# Designing a nanobody against a bacterial ABM domain-containing protein

Target, a bacterial ABM domain-containing protein: MIARIWRASATPEGADGYERHFTGAVLPSLRGVAGHRGAYLLRRDADGRVEIEVMTLWDSMDAIRRFAGDDPATAVVEPAARAVLLGYDTTVTHHTVSVSHGDLQ

Starting nanobody, numbered sequentially along its chain: QVQLQESGGGLVQAGGSLRLSCAASRSLDEFILVNWYRQPPGMQRELVATINYNDLTAYADSVKGRFTISRDRARNTVYLQMNSLKPEDTGVYYCNAEDFTGGGGPWKHYWGQGTQVTVSS

Folding the sequences together gives this model.
Amino acid sequence: MIARIWRASATPEGADGYERHFTGAVLPSLRGVAGHRGAYLLRRDADGRVEIEVMTLWDSMDAIRRFAGDDPATAVVEPAARAVLLGYDTTVTHHTVSVSHGDLQ
Amino acid sequence: QVQLQESGGGLVQAGGSLRLSCAASRSLDEFILVNWYRQPPGMQRELVATINYNDLTAYADSVKGRFTISRDRARNTVYLQMNSLKPEDTGVYYCNAEDFTGGGGPWKHYWGQGTQVTVSS
């Protein structure tokens, strides 16, 4: 299993807007994608900014390529996300999940 | 390397105004964010205001409505207009350029040397 990790920064209002975009557009686009296993949107307050981290879980790099294209390290950042974010990584990192524990809902 | 130089600090009475300037040896448009930080006496540095490459701005709650960050691309300068100044705004104000490093590493920060702002009651 592969974890795909992406980071961004936003205003509090922009983070709320990104969360609406994530739940309204990003998660539906991931539904039914073969090899997609789960997603987390993480937020941390940092003195007037909100730091965002998105982790998506995948069966394989091939599944990620079907979602992200031939250069999987390139971040998929739609115009609606760009409109509400202060800044974001243009690349992502991929991690082998070597250990997992617990039930996630 | 990037060199940042702040100017416009000084002594001002409460209720007064100051405008800080940040000039850079390279185009500030090359960075994702340009920030103003401040360090009050005896305290840690705190974020005050941010402007991104598309002129989207963010402010700490303590300065909202009183401070305005702006950019003049022709002069390669970022400003902090500080109105309705209070004694608690006293501190060293730093310009900071913030850039994407890629590959999951921390975002890079480039710091100016700071300019003192003192607000007397």

All structures and binding effects here are predicted by computation, not measured in a laboratory.

## Around the target's L86

Problem: With the starting nanobody as the reference, what does N52M in CDR2 do?

Solution: Predicted binding is weaker. Binder N52 rests against target L86 and hydrogen-bonds to its backbone, while the variant cannot be placed reliably. Methionine probably suffers because it cannot reproduce the amide's bond.

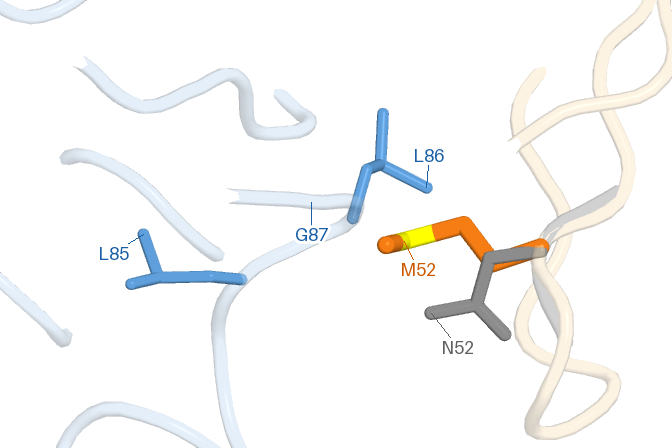
N52M overlaid on the reference pose near target L85, L86 and G87, with the old side chain gray, the new one orange and target residues blue. Only one of the repeated predictions is pictured each time, with dashes for its possible hydrogen bonds; only those that persist from model to model count as bonds in the text.

Problem: How does the nanobody fare with L33A in CDR1 and L56D in CDR2?

Solution: The pair is predicted to diminish binding. Both binder leucines lie against target L86, and the variant's position is uncertain. Shrinking one and charging the other may strip away hydrophobic cover, though their effects cannot be separated.

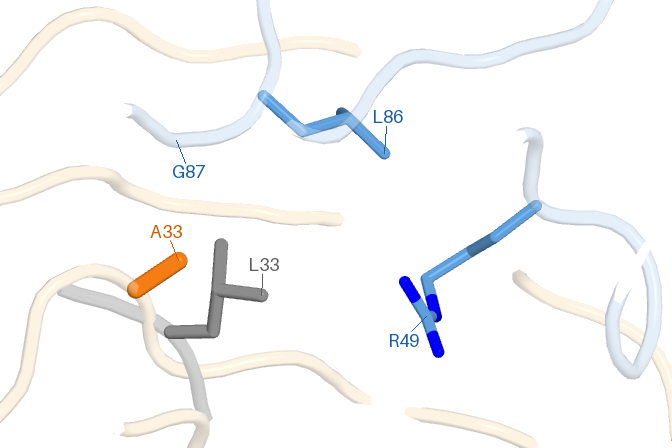
L33A near target R49, L86 and G87.

Problem: What about L33G together with the CDR2 substitution A58R?

Solution: This is predicted to be damaging. Binder L33 and A58 both contact target L86, and no dependable binding arrangement emerges without them. Glycine removes a side chain, while arginine may be too large and polar for this spot.

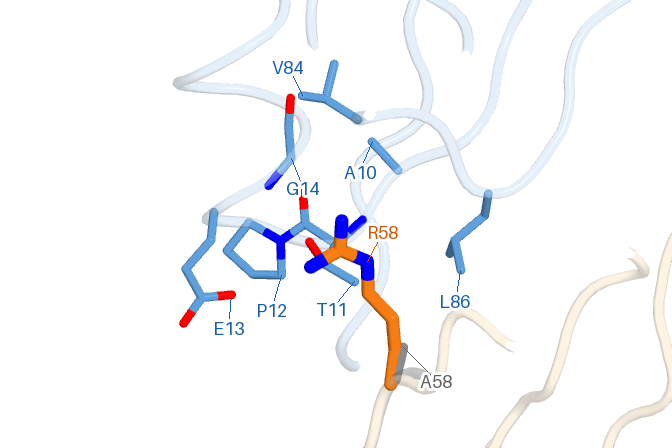
A58R overlaid on the reference pose near target T11, V84 and L86.

## Along the target's L85–T93 stretch

Problem: What follows from combining F31N in CDR1 with G103A in CDR3?

Solution: Predicted binding is much stronger, and this variant becomes the reference. Binder F31 has no stable target contact, and N31 only grazes target T90. Binder A103 trades glycine's backbone hydrogen bond to target T91 for light contact with T91 and T93. Binder N52 also gains a bond to the target's L85 backbone. These modest changes do not fully explain the gain or show which substitution drives it.

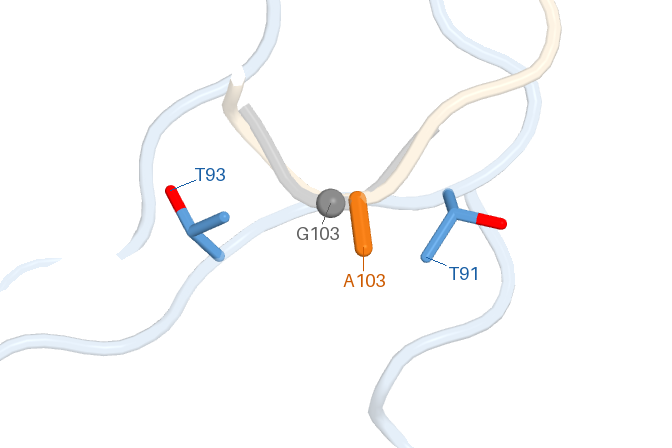
G103A beside target T91 and T93.

Problem: How does N52V in CDR2 compare with this reference?

Solution: It is predicted to diminish binding sharply. Binder N52 now bonds to the backbones of both target L85 and L86, and the valine variant finds no convincing fit. Valine is close in size but nonpolar, which points to hydrogen bonding as what matters.

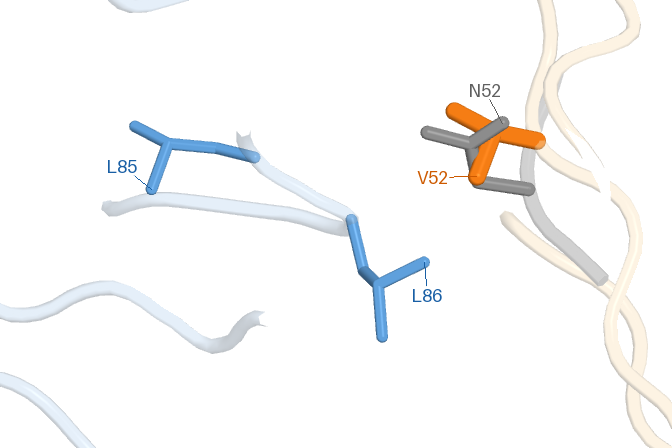
N52V beside target L85 and L86.

Problem: What happens with N52W and the CDR3 substitution T101L?

Solution: Predicted binding is far weaker, with no reliable placement on the target. Binder T101 only brushes target T90 in the reference, so losing N52's two bonds is the likelier cause, although the leucine may contribute.

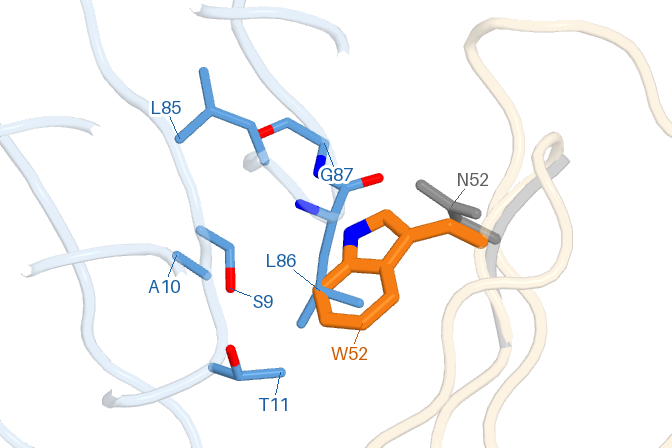
N52W overlaid on the reference pose near target T11, L85, L86 and G87.

Problem: What is the effect of T50Y in CDR2?

Solution: It is predicted to boost binding and is carried forward. Binder T50 scarcely reaches target R49, whereas tyrosine lies against both R49 and L86, as binder L47 loses its R49 contact. An aromatic ring plausibly suits both an arginine and a leucine neighbor. Binder N31 also settles against target Y88 and bonds to its backbone, and binder Y53 bonds to the target's R82 backbone.

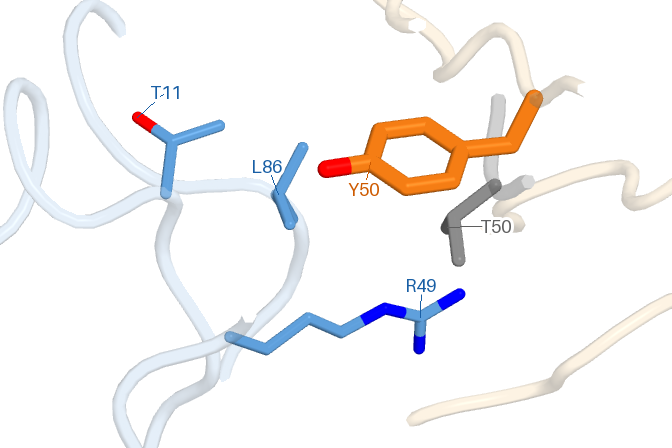
T50Y among target T11, R49 and L86.

Problem: How do L56I in CDR2 and A103S in CDR3 perform together?

Solution: They are predicted to be advantageous, and both enter the reference. Binder I56 keeps leucine's contact with target L86 and adds V84. Binder A103 by now rests on target T91, but serine spans D89, T91 and V92 and hydrogen-bonds to T91 through both backbone and side chain. Better hydrophobic fit, the new hydroxyl or both could be responsible.

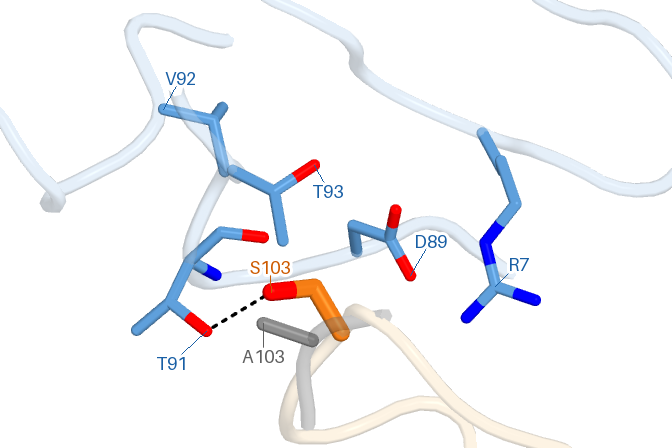
A103S near target D89, T91 and V92.

## The flanks near target R82 and T91

Problem: What comes of N54Y in CDR2 with G104A in CDR3?

Solution: The pair is predicted to be highly damaging. Binder N54 bonds to the backbone of target A83, in a helix, while tyrosine merely skims R82. Binder Y53 loses its bonds to target R82 and L85, and binder N31 no longer rests on target Y88, although binder E30 gains a bond there. Binder position 104 stays in faint contact with target R7 and T93, so disruption of CDR2 seems the likelier cause.

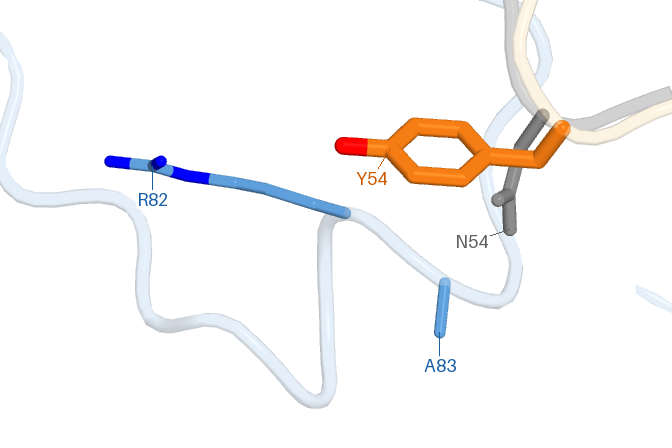
N54Y beside target R82 and A83.

Problem: How does L33Q in CDR1 work alongside N52F in CDR2?

Solution: Predicted binding is much weaker, and the variant's placement is unresolved. Binder L33 now makes only slight contact with target R49 and L86. Phenylalanine cannot supply N52's bonds to the target backbone, which may be explanation enough.

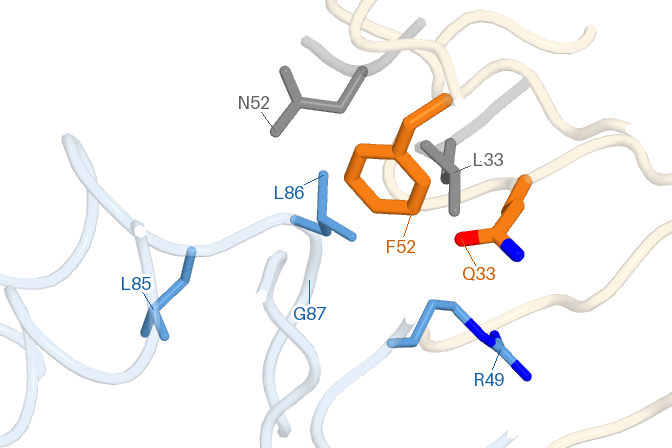
N52F and L33Q near target R49, L85, L86 and G87.

Problem: What if the substitutions are N54K in CDR2 and G104Y in CDR3?

Solution: They are predicted to diminish binding. Binder Y104 reaches across target I5, R7 and T93, well beyond glycine, and binder G102 gains bonds to target T91. However, binder K54 gives up the bond to target A83 and only grazes R82. Binder Y53 loses its L85 bond and Y88 contact, and binder S103 leaves target D89. The additions apparently do not offset these losses.

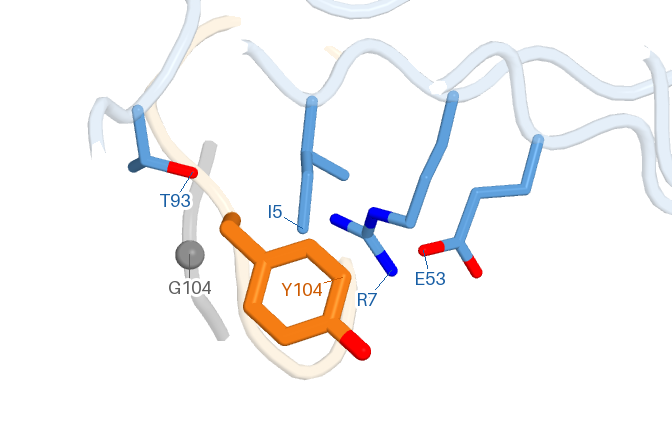
G104Y near target I5, R7 and T93.

Problem: What do L33V in CDR1 and S103T in CDR3 change?

Solution: The pair is predicted to be tolerated, with binding about level, so the reference stays. Binder V33 sits against target L86 more closely than leucine does. Binder T103 exchanges serine's bonds to target T91 for bonds to R7 and D89, and binder N54 shifts its bond from target A83 to R82. These trades seem to balance.

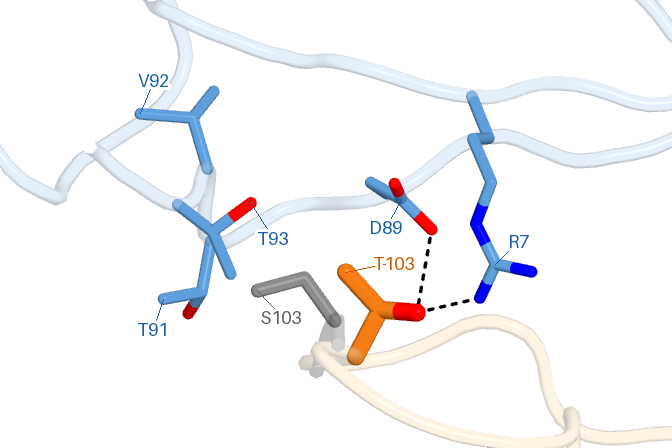
S103T near target R7, D89 and T91.

Problem: And if S103T is paired with L33P instead?

Solution: Predicted binding is far weaker, with no trustworthy fit to the target. Since T103 is tolerated alongside valine, proline is implicated. Binder L33 has little target contact to lose, so proline's rigid ring and missing backbone NH may distort the nanobody itself.

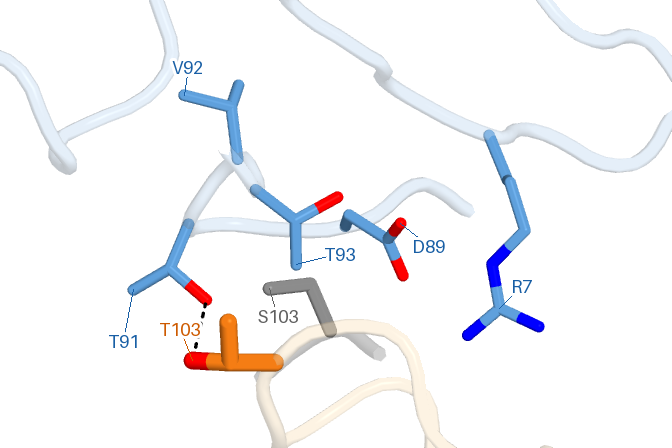
S103T, in the L33P variant, near target R7, D89 and T91.

Problem: How does the reference respond to N31F in CDR1 and S103G in CDR3?

Solution: This is predicted to be very damaging, and the variant cannot be positioned with confidence. Both sites return to their starting residues, removing the binder amide that bonds to target Y88 and the hydroxyl that bonds to target T91. That agrees with the earlier gain from changing these sites, again without separating them.

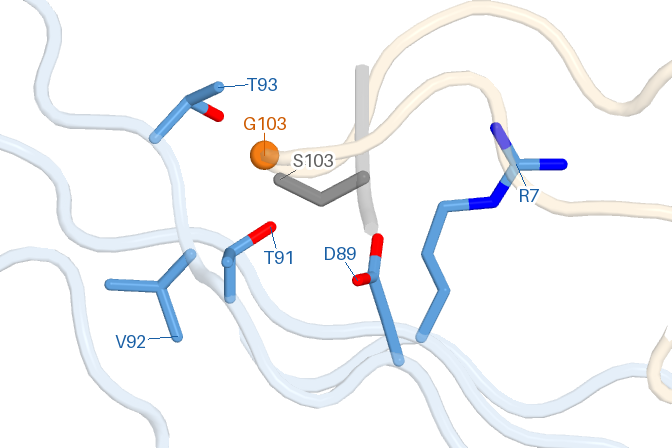
S103G near target D89, T91 and V92.

## Around the target's R49

Problem: What is the result of E98W and W107N, both in CDR3?

Solution: They are predicted to diminish binding greatly. Binder W98 contacts target S9 but forfeits glutamate's salt bridge with R49. Binder W107 covers target R7, A8 and S9 on a strand and bonds to D89, whereas asparagine makes no lasting contact. New contacts from binder L33 and Y37 to target R49 apparently cannot replace a charge pair and a broad aromatic surface.

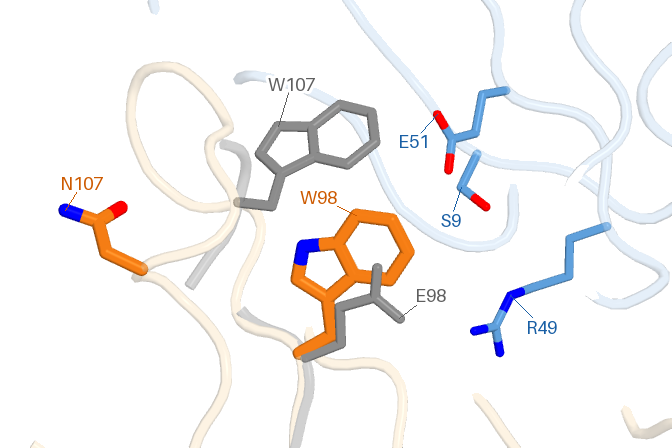
W107N and E98W near target S9, R49 and E51, with the reference overlaid on the variant's pose.

Problem: What about L33M in CDR1 with Y50V in CDR2?

Solution: Predicted binding is much weaker. Binder M33 gains substantial contact with target R49, L86 and G87, but binder V50 retains only L86 and loses R49. The binder's N31 contacts with target Y88 and Y53 bond to target R82, which arrive with T50Y, also disappear. This suggests that the ring helps seat the neighboring loops, though methionine may share the blame.

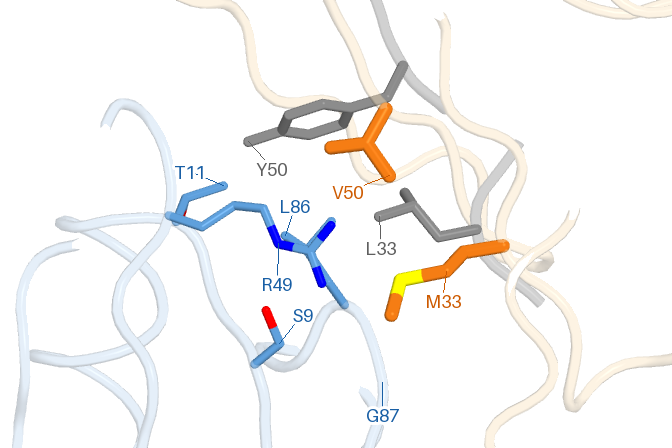
Y50V and L33M near target R49, L86 and G87.

Problem: How do Y50D and N52L fare together in CDR2?

Solution: The combination is predicted to be severely damaging and yields no dependable complex. Aspartate could in principle pair with target R49, but it lacks the ring that covers R49 and L86. Leucine, meanwhile, cannot make binder N52's hydrogen bonds. Either loss could account for the result.

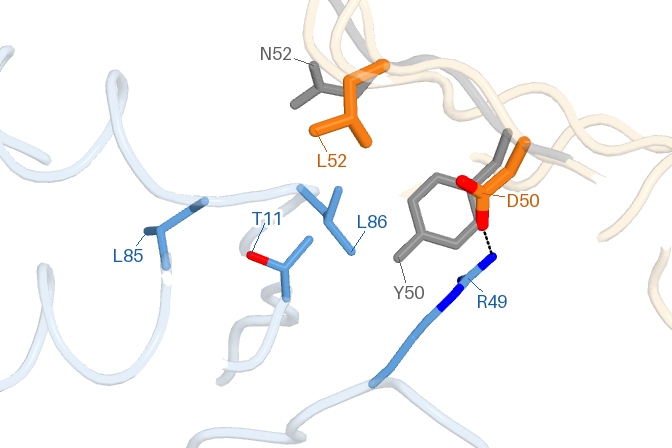
N52L and Y50D near target R49, L85 and L86.

## What this target wants from a binder

The best design carries F31N, T50Y, L56I and G103S. Its interface is modelled with confidence, and its predicted binding is far stronger than that of the starting nanobody.

Final sequence: QVQLQESGGGLVQAGGSLRLSCAASRSLDENILVNWYRQPPGMQRELVAYINYNDITAYADSVKGRFTISRDRARNTVYLQMNSLKPEDTGVYYCNAEDFTGSGGPWKHYWGQGTQVTVSS

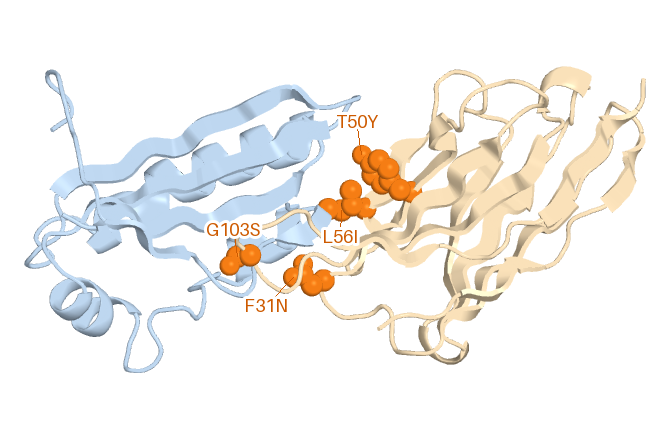
The final complex, with the target pale blue, the binder pale orange and side chains that differ from the start as orange spheres.

The predictions favor short polar side chains that meet the target's exposed backbone. Binder N52, bonding to target L85 and L86, has the clearest support, since every variant that makes it hydrophobic has weaker predicted binding. Binder N31, Y53 and N54 extend this pattern to target Y88, L85, R82 and A83.

Around those bonds, the predictions favor an aromatic ring at binder position 50 against target R49 and L86, and a branched hydrophobic residue at 56 against V84 and L86. In CDR3, they favor a small hydroxyl-bearing residue at 103, along with the E98 salt bridge to target R49 and the W107 ring over target R7–S9, although these two are tested only together. Binder F100, against target S9, G87 and Y88, is untested.

The predictions argue against nonpolar residues at binder position 52 and proline at 33. On the evidence of paired substitutions, they also disfavor long or bulky residues at 54, small ones at 50 and charges at 56 or 58. Added contacts appear to count for little when they come at the cost of the backbone hydrogen bonds around CDR2.